Researcher: The target is a high-potential iron-sulfur protein from Pseudomonadota: MVSRRNFVKLAAVSASVPLLGQVSLSASAAEKVPADDPAALSLKYVEVASDATRTDKGGVAGADQICGNCRFYADSDTPDWGGCVLFQNRLVAKGGWCVGWVPAT

The starting binder is a nanobody: EVQLQESGGGLVQAGGSLRLSCAASGSFFKIPIYGWYRQAPGKQREVVAVILSDGTANYVDSVKGRFTISRDNAKNTVYLQMNSLKPEDTAVYYCNVDDLEGEDGDEWGKGTLVTVSS

The predicted pose of the binder on its target:
């Protein structure tokens, strides 16, 4: 029974612990959407927006549409890549695009 | 033109369940994307779940495993089954539809209030 009180002290220290949260974080955000992903193919996702034919939408010219200004995009710790809700929060290129694009505002 | 009508909101105790419905009326050239969004007091509206035209469901992490989005194409209706509700789920819930090729952008419902008491 000696270890419980010590483990509580360690648990209090671990309240400042990114190390324990590391397992959870690595499960949530590391994977980039592969080009052959079924959702990527269905939504015509490209990593470079100029590779797609983009029509005007929501008052935004097609040429101005990128993942980085899409409603579903969230910045990540990986530069120029962010999580996208439409791809189960996997990483998409900030300069990319898909047909599910909608303006952030 | 599309019109959206949400229903199913209300007051529920934490741990409880609610099912939201959103009926869409109007004609679509292509099968739309439906989404559920929510806006808590003093906060910006945020996405909760999106269901794609092929039926693929997507969720923000805070609701994954607790909420289920589904659609009934025959009724032009989308549902949000909310289980294991928490006080932080308290918000006005909005339905949204997007016609993927339309220049109009998307359409919003008027919202339905969900209050989760502790």
């Amino acid at each position: 029974m000696v270890s419980r009180r010590n483990f509580v002290k360690l648990a209090a220290v671990s309240a400042s612990v990114p190390l324990l949260g590391q397992v959870s974080l690595s499960a949530s955000a590391a994977e980039k959407v592969p080009a052959d992903d079924p959702a990527a193919l269905s939504l015509k996702y490209v990593e470079v927006a100029s590779d797609a034919t983009r029509t005007d939408k929501g008052g935004v010219a097609g040429a101005d549409q990128i993942c980085g200004n899409c409603r579903f995009y969230a910045d990540s710790d990986t530069p120029d890549w962010g999580g996208c809700v439409l791809f189960q929060n996997r990483l998409v290129a900030k300069g990319g695009w898909c047909v599910g694009w909608v303006p952030a505002t | 033109e599309v019109q959206l009508q949400e229903s199913g909101g209300g007051l529920v105790q934490a741990g409880g369940s609610l099912r939201l419905s959103c009926a869409a009326s109007g004609s679509f050239f292509k099968i739309p994307i439906y989404g559920w969004y929510r806006q808590a007091p003093g906060k910006q509206r945020e996405v909760v779940a999106v269901i794609l035209s092929d039926g693929t469901a997507n969720y923000v992490d805070s609701v994954k495993g607790r909420f289920t989005i589904s659609r009934d194409n025959a009724k032009n209706t989308v549902y949000l089954q909310m289980n294991s509700l928490k006080p932080e789920d308290t918000a006005v819930y909005y339905c949204n539809v997007d016609d993927l090729e339309g220049e109009d952008g998307d359409e919003w419902g008027k919202g339905t209030l969900v209050t989760v008491s502790s």

Where does it sit?

Modeller: Every structure and outcome here is an in silico prediction, not a measurement. Numbering is sequential along each chain, not by antibody convention. The nanobody's framework and CDR2 cover target Phe72, Val85 and Leu86 and hydrogen-bond to target Gln88 and Asn89. In CDR3, Asp98 and Asp106 form salt bridges with target Lys57 and Arg71, respectively.

Researcher: If we introduce Phe28Ile and Asp99Glu, should we expect the binder to improve?

Modeller: Yes, a large improvement is expected, so this becomes the incumbent. CDR1 position 28 stays off the target. Glu99 gains a backbone hydrogen bond to target Lys57, and binder Ala57 and Asn58 add bonds to target Gln88. The loops may settle better, though neither edit can be credited alone.

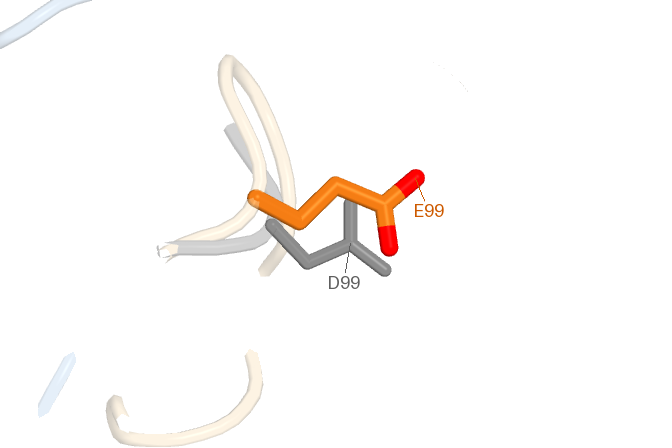
Asp99Glu, with no target residue near enough to draw; close-ups show old side chains gray, new ones orange and target residues blue. Only one of the repeated predictions is pictured each time, with dashes for its possible hydrogen bonds; the text counts only contacts that most of the models share.

Researcher: Would I regret ordering Leu52Val with Asn58Asp?

Modeller: Probably; predicted binding gets much worse, with no reliable placement on the target. Leu52 only grazes target Leu43 and Leu86, but Asn58 rests against target Val85 and Leu86 and hydrogen-bonds to Gln88. Aspartate lacks the amide's hydrogen donor and may put charge against a greasy patch.

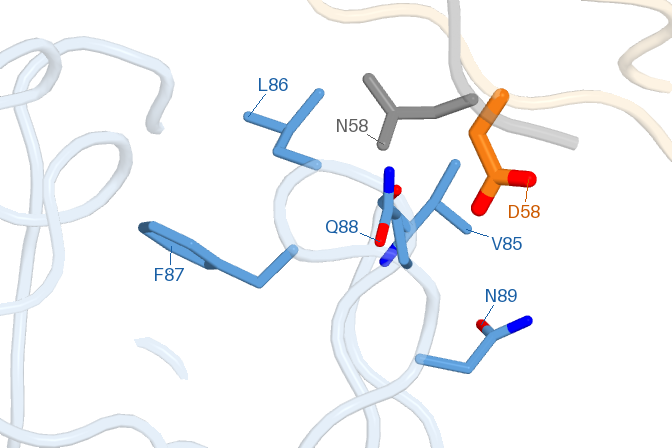
Asn58Asp beside target Val85, Leu86 and Gln88.

Researcher: Is Ile33Lys with Leu100Gly an improvement over the incumbent?

Modeller: No, it's a big predicted step backward, and the docking becomes uncertain. Ile33 has no lasting contact, whereas Leu100 nestles against target Leu43 and Val99. Glycine removes that hydrophobic side chain, a plausible cause.

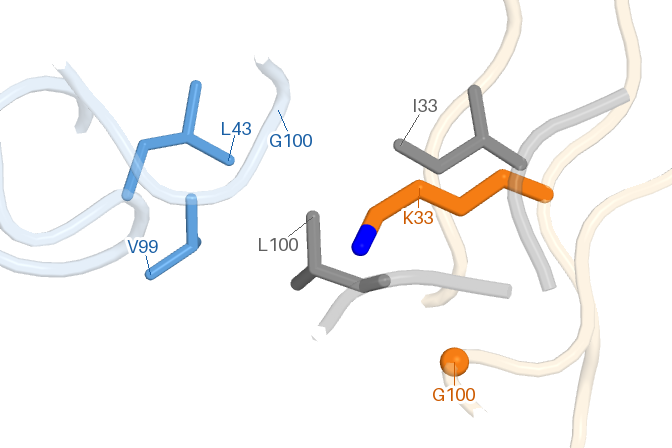
Leu100Gly and Ile33Lys overlaid on the earlier pose, with target Leu43 and Val99.

Researcher: Should we expect a gain from Leu52Lys and Gly102Asp?

Modeller: No, expect a decline. Lys52 still skims target Leu43 and Leu86, and Asp102, like the glycine, only brushes target Lys57. Binder Trp108 gains contact with target Arg71, but binder Ala57 loses its bond to target Gln88. Lysine probably suits those leucines poorly.

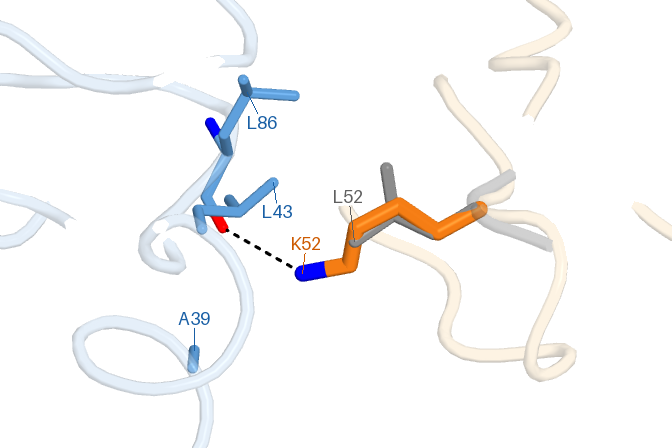
Leu52Lys near target Ala39, Leu43 and Leu86.

Researcher: Would Leu100Phe with Asp106Tyr be an order to regret?

Modeller: Probably; modelled binding falls sharply. Phe100 keeps the leucine's contacts and adds target Gly100. Tyr106 lies against target Lys57 and Val102 but gives up the salt bridge to Arg71, which also loses its hydrogen bond from binder Tyr37. Extra bulk seems a poor trade for those polar links.

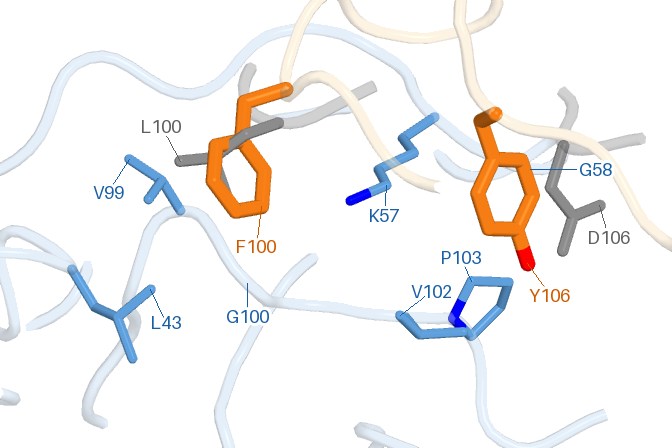
Leu100Phe and Asp106Tyr with target Leu43, Lys57, Val99 and Val102.

Researcher: Does Asn96Asp with Glu103His beat the incumbent?

Modeller: No, it's predicted to be far worse, with no dependable binding geometry. Asn96 sits at the edge of target Arg71, and Glu103 skirts the target loop from Thr55 to Gly58. Such light contacts don't explain the loss.

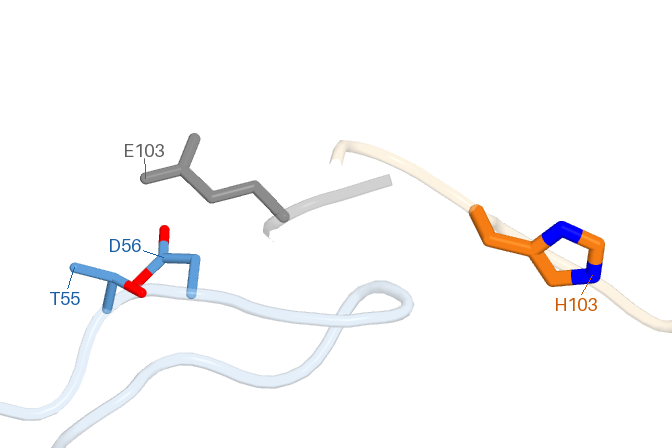
Glu103His overlaid on the earlier pose, near target Thr55 and Asp56.

Researcher: If we introduce Leu52Phe and Glu101Gly, should binding improve?

Modeller: Yes, improvement is expected, and both edits carry forward. Phe52 presses against target Leu43 and Leu86, which leucine hardly reaches. Gly101 gives up a salt bridge to target Lys44 and close contact with target Val99, but binder Gly102 now bonds to target Lys57, and Asn58 to the target's Val85 and Leu86 backbone. Better hydrophobic filling and a more flexible CDR3 may both contribute.

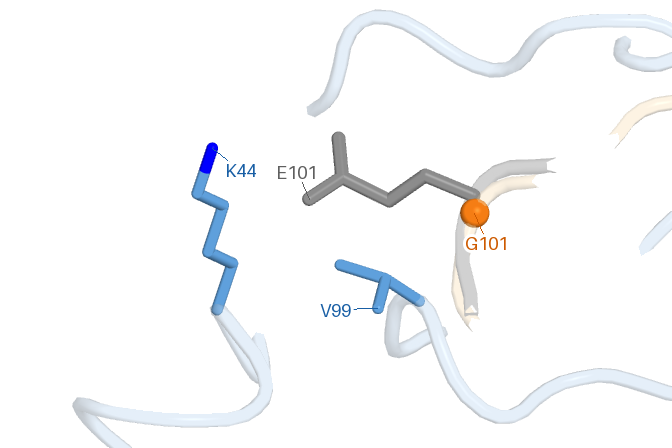
Glu101Gly beside target Lys44 and Val99.

Researcher: Is Phe52Trp with Asp98Gly something I'd regret ordering?

Modeller: Probably; predicted binding drops steeply and the placement is unreliable. Tryptophan may be too large for phenylalanine's spot against target Leu43 and Leu86, while glycine removes Asp98's salt bridge to target Lys57.

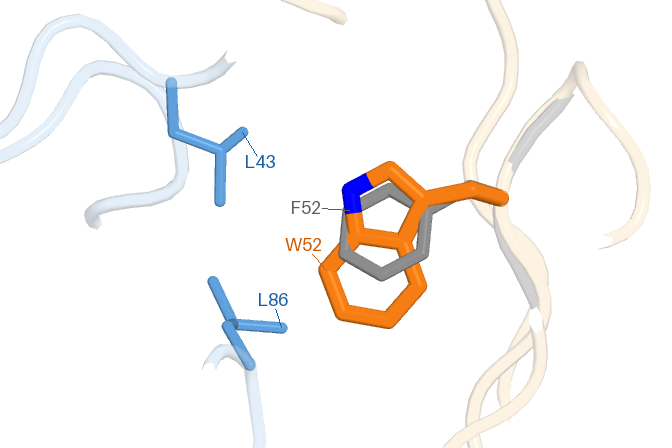
Phe52Trp overlaid on the earlier pose, with target Leu43 and Leu86.

Researcher: Is Gly102Trp with Asp106Val a step up?

Modeller: No, it's a large predicted step down, and the nanobody shifts. Trp102 loses glycine's backbone bond to target Lys57, and Val106 offers nothing to replace the salt bridge to target Arg71. Binder Asp98's salt bridge goes too, so both basic target residues lose their acidic partners.

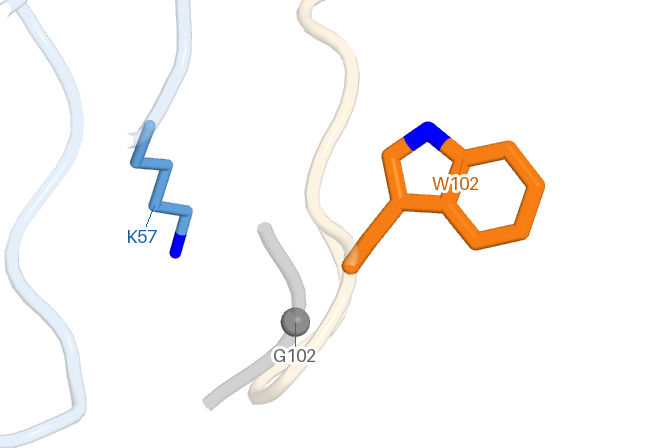
Gly102Trp near target Lys57.

Researcher: Should we expect Val50Ala and Asn58Lys to help?

Modeller: No, expect a severe decline, without a credible docked arrangement. Alanine shortens the side chain touching target Phe72, and lysine probably cannot reproduce Asn58's bonds to the target backbone at Val85 and Leu86.

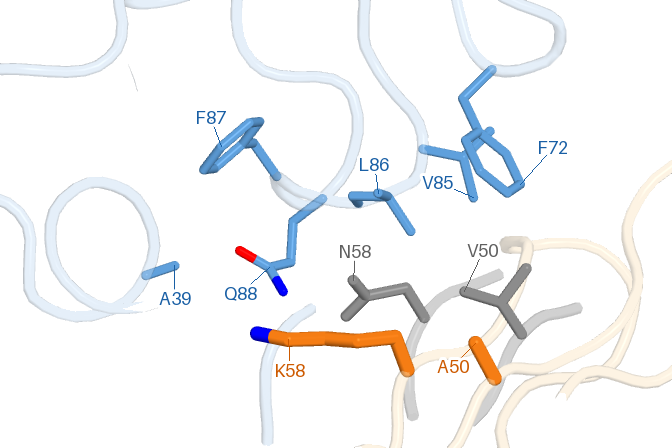
Asn58Lys and Val50Ala with target Phe72, Val85 and Leu86.

Researcher: Would I regret Asp98Gly with Gly101Thr?

Modeller: Probably; computed binding is much worse, and the docking is again uncertain. Position 98 loses its side chain and its link to target Lys57. Gly101 only grazes target Thr55 and Val99, but threonine could restrict the loop's bend.

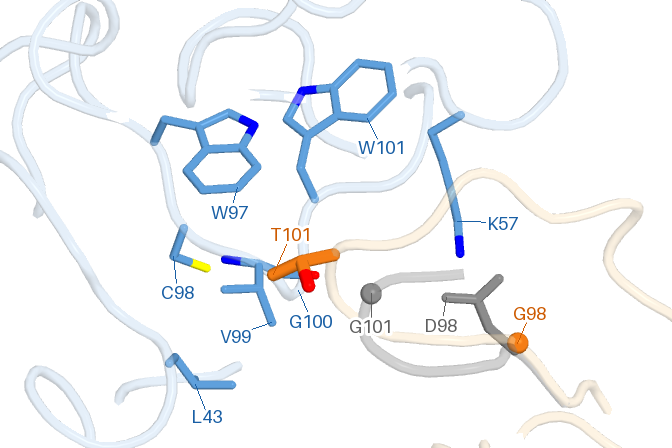
Asp98Gly and Gly101Thr overlaid on the earlier pose, with target Lys57 and Val99.

Researcher: Does Asp98His with Gly102Glu improve on the incumbent?

Modeller: Yes, it's a predicted improvement and takes over. His98 trades the salt bridge for contact with target Phe72 and Val102, so that bridge is dispensable here. Glu102 only brushes target Thr55 and Asp56, while binder Gly101 takes over the backbone bond to target Lys57. Binder Asn96 replaces Tyr37 in hydrogen-bonding to target Arg71, and Phe52 eases off target Leu43. Histidine's ring plausibly fills space that glycine would leave empty.

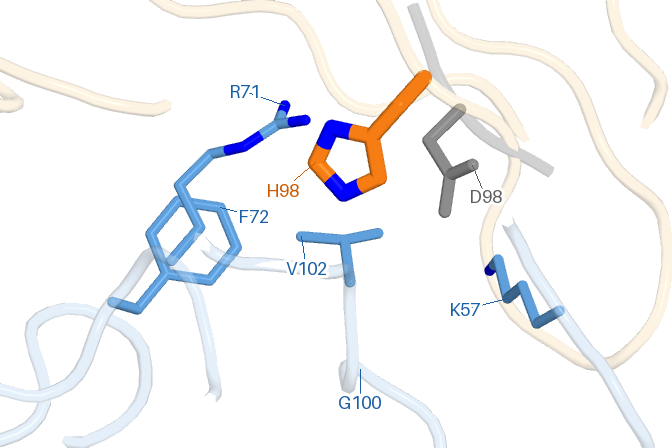
Asp98His among target Lys57, Arg71, Phe72 and Val102.

Researcher: If we introduce Phe52Trp and Glu99Phe, should we expect a gain?

Modeller: No, expect a large decline. Trp52 contacts target Leu43 instead of Leu86, and Phe99 loses the backbone bond to target Lys57. Binder Asn58, Asn96 and Gly101 also lose hydrogen bonds, suggesting that the added bulk unsettles both loops.

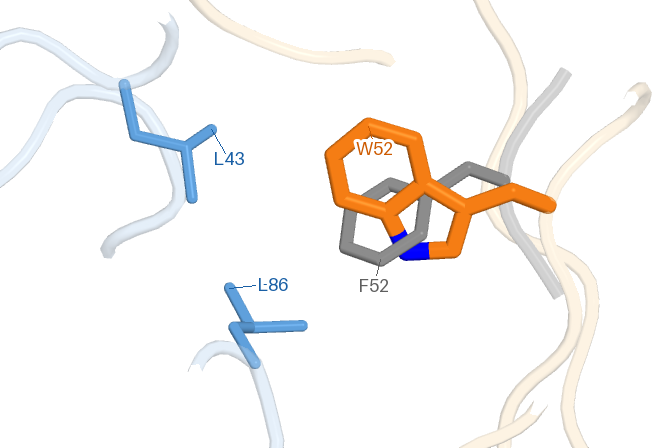
Phe52Trp beside target Leu43 and Leu86.

Researcher: Is Val50Leu with Asn96Gln an order I'd regret?

Modeller: Probably; predicted binding is far poorer, with no trustworthy pose. Val50 fits against target Phe72 and Val85, and Asn96 bonds to target Arg71. Each edit keeps the chemistry but adds a carbon, so the fit may be tight.

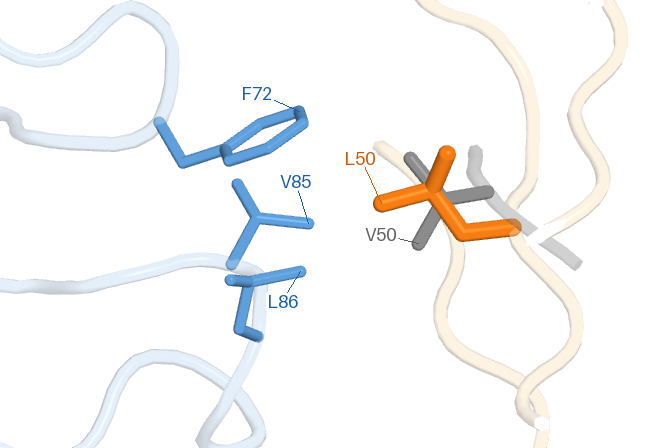
Val50Leu with target Phe72, Val85 and Leu86.

Researcher: Is Tyr59Phe with His98Leu an improvement?

Modeller: No, it's a predicted step backward. Phe59 keeps the backbone bond to target Asn89, and Leu98 still touches target Phe72 and Val102. However, binder Glu99 and Gly101 lose backbone bonds to target Lys57 and Val99, respectively. Histidine may support the loop's shape better than leucine.

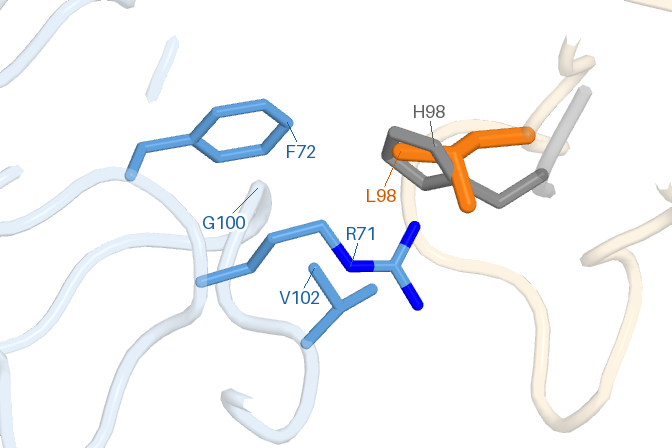
His98Leu beside target Phe72 and Val102.

Researcher: Should we expect better binding from Phe52Trp and Asn58Lys?

Modeller: No, expect a big decline, with a shifted pose. Trp52 keeps contact with target Leu86, and Lys58 lies along target Val85 and Gln88, but asparagine's bonds to the target backbone disappear. Contact alone apparently cannot replace them.

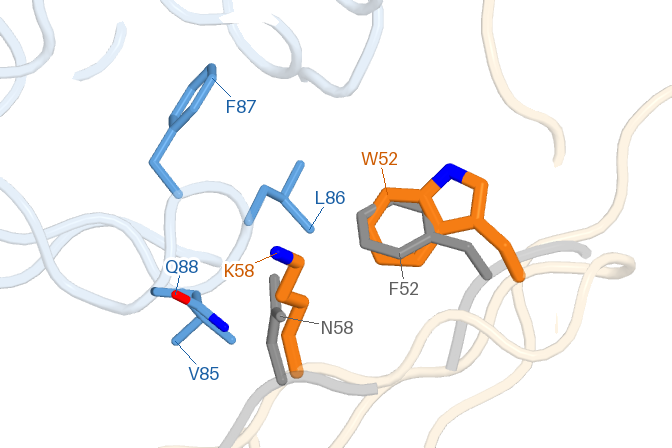
Asn58Lys and Phe52Trp with target Val85, Leu86 and Gln88.

Researcher: Would I regret ordering Leu100Tyr with Glu103Lys?

Modeller: Probably; modelled binding is much worse, and no placement is convincing. Tyrosine may crowd leucine's spot against target Leu43 and Val99. Glu103 only brushes target Lys57, but reversing its charge could introduce repulsion.

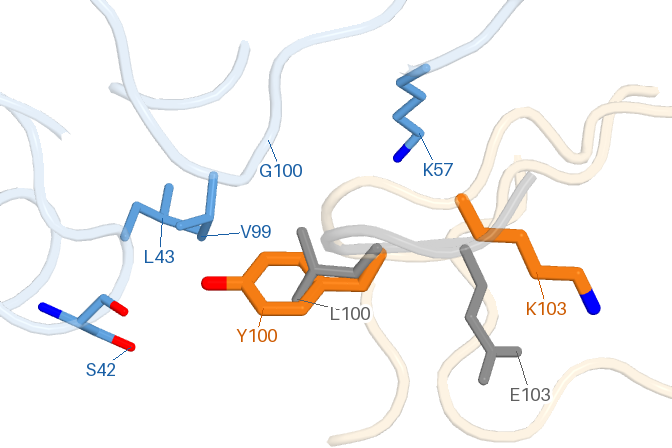
Leu100Tyr and Glu103Lys overlaid on the earlier pose, with target Leu43, Lys57 and Val99.

Researcher: Does Lys30Gly with Asp54Ser outdo the incumbent?

Modeller: Yes, it's a predicted improvement and becomes the incumbent. Neither position holds a steady contact, before or after. Binder Val50 regains target Leu86, and Glu102 bonds to target Lys57 through its backbone, while binder Gly101 and Asp104 lose bonds and Glu103 nears the like-charged target Asp56. The effect seems indirect, and the contacts don't clearly explain it.

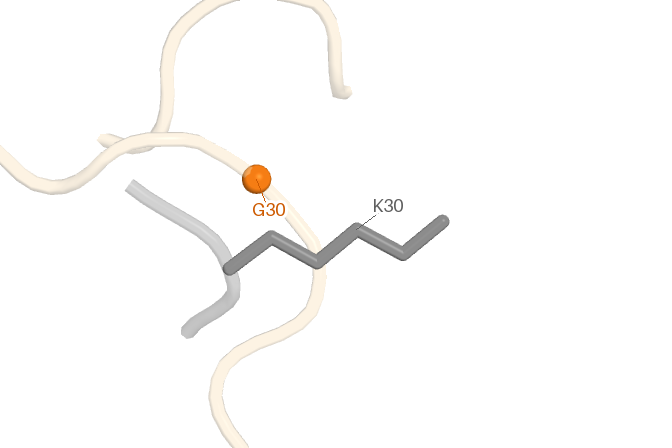
Lys30Gly, with no target residue near enough to draw.

Researcher: If we introduce Asn58Gln and Glu103Asp, should the binder improve?

Modeller: No, expect a decline. Asp103 avoids the close charge clash with target Asp56 and adds a bond to target Gly58. But Gln58 loses the bonds to the target's Val85 and Leu86 backbone, and binder Asn96 loses its bond to target Arg71. The longer amide probably overshoots.

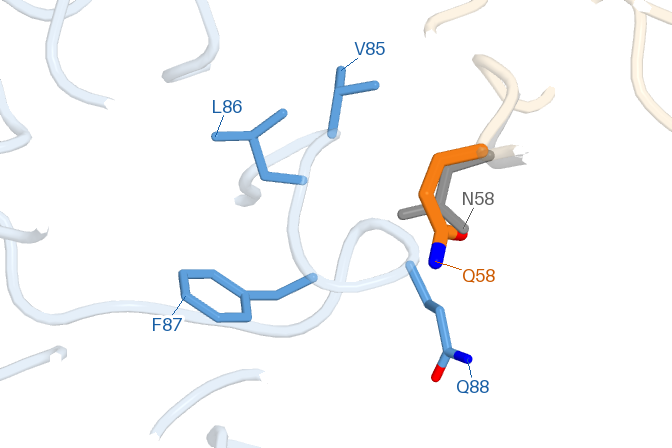
Asn58Gln beside target Val85, Leu86 and Gln88.

Researcher: Which design comes out best?

Modeller: The one carrying Phe28Ile, Lys30Gly, Leu52Phe, Asp54Ser, Asp98His, Asp99Glu, Glu101Gly and Gly102Glu. Its predicted binding is far better than the start's, with a confidently modelled interface: EVQLQESGGGLVQAGGSLRLSCAASGSIFGIPIYGWYRQAPGKQREVVAVIFSSGTANYVDSVKGRFTISRDNAKNTVYLQMNSLKPEDTAVYYCNVHELGEEDGDEWGKGTLVTVSS

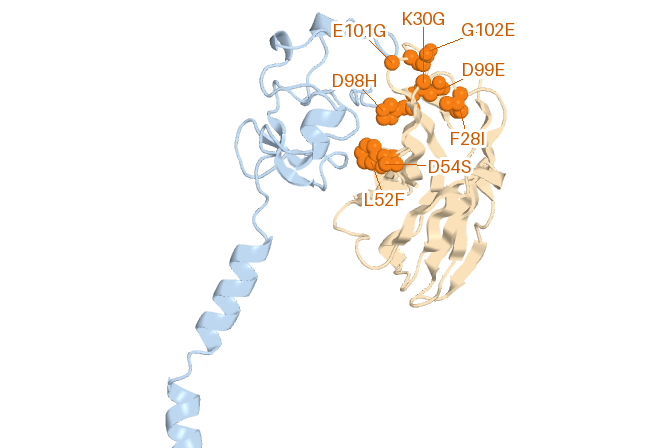
The final complex, with the target pale blue, the binder pale orange and changed side chains as orange spheres.

Researcher: What does this target want from a binder?

Modeller: Every round pairs two edits, so individual preferences are inferences. The predictions favor hydrophobic side chains of the right size: binder Val47 and Val50 against target Phe72, Phe52 against target Leu86, and Leu100 against target Val99. They favor a ring, His98, beside target Phe72 and Val102.

Among polar contacts, they favor the short amide of binder Asn58 bonding to the target's Val85 and Leu86 backbone, and binder Asn96 and the acidic Asp106 meeting target Arg71, flanked by binder Tyr37 and Trp108. Binder Tyr59 and Asp61 hold target Asn89, while the CDR3 backbone, with glycine at 101, engages target Lys57 and Gly58.

They disfavor tryptophan at binder position 52, glycine at 98, aromatics or glycine at 100, resizing Val50, and replacing Asn58 or Asp106.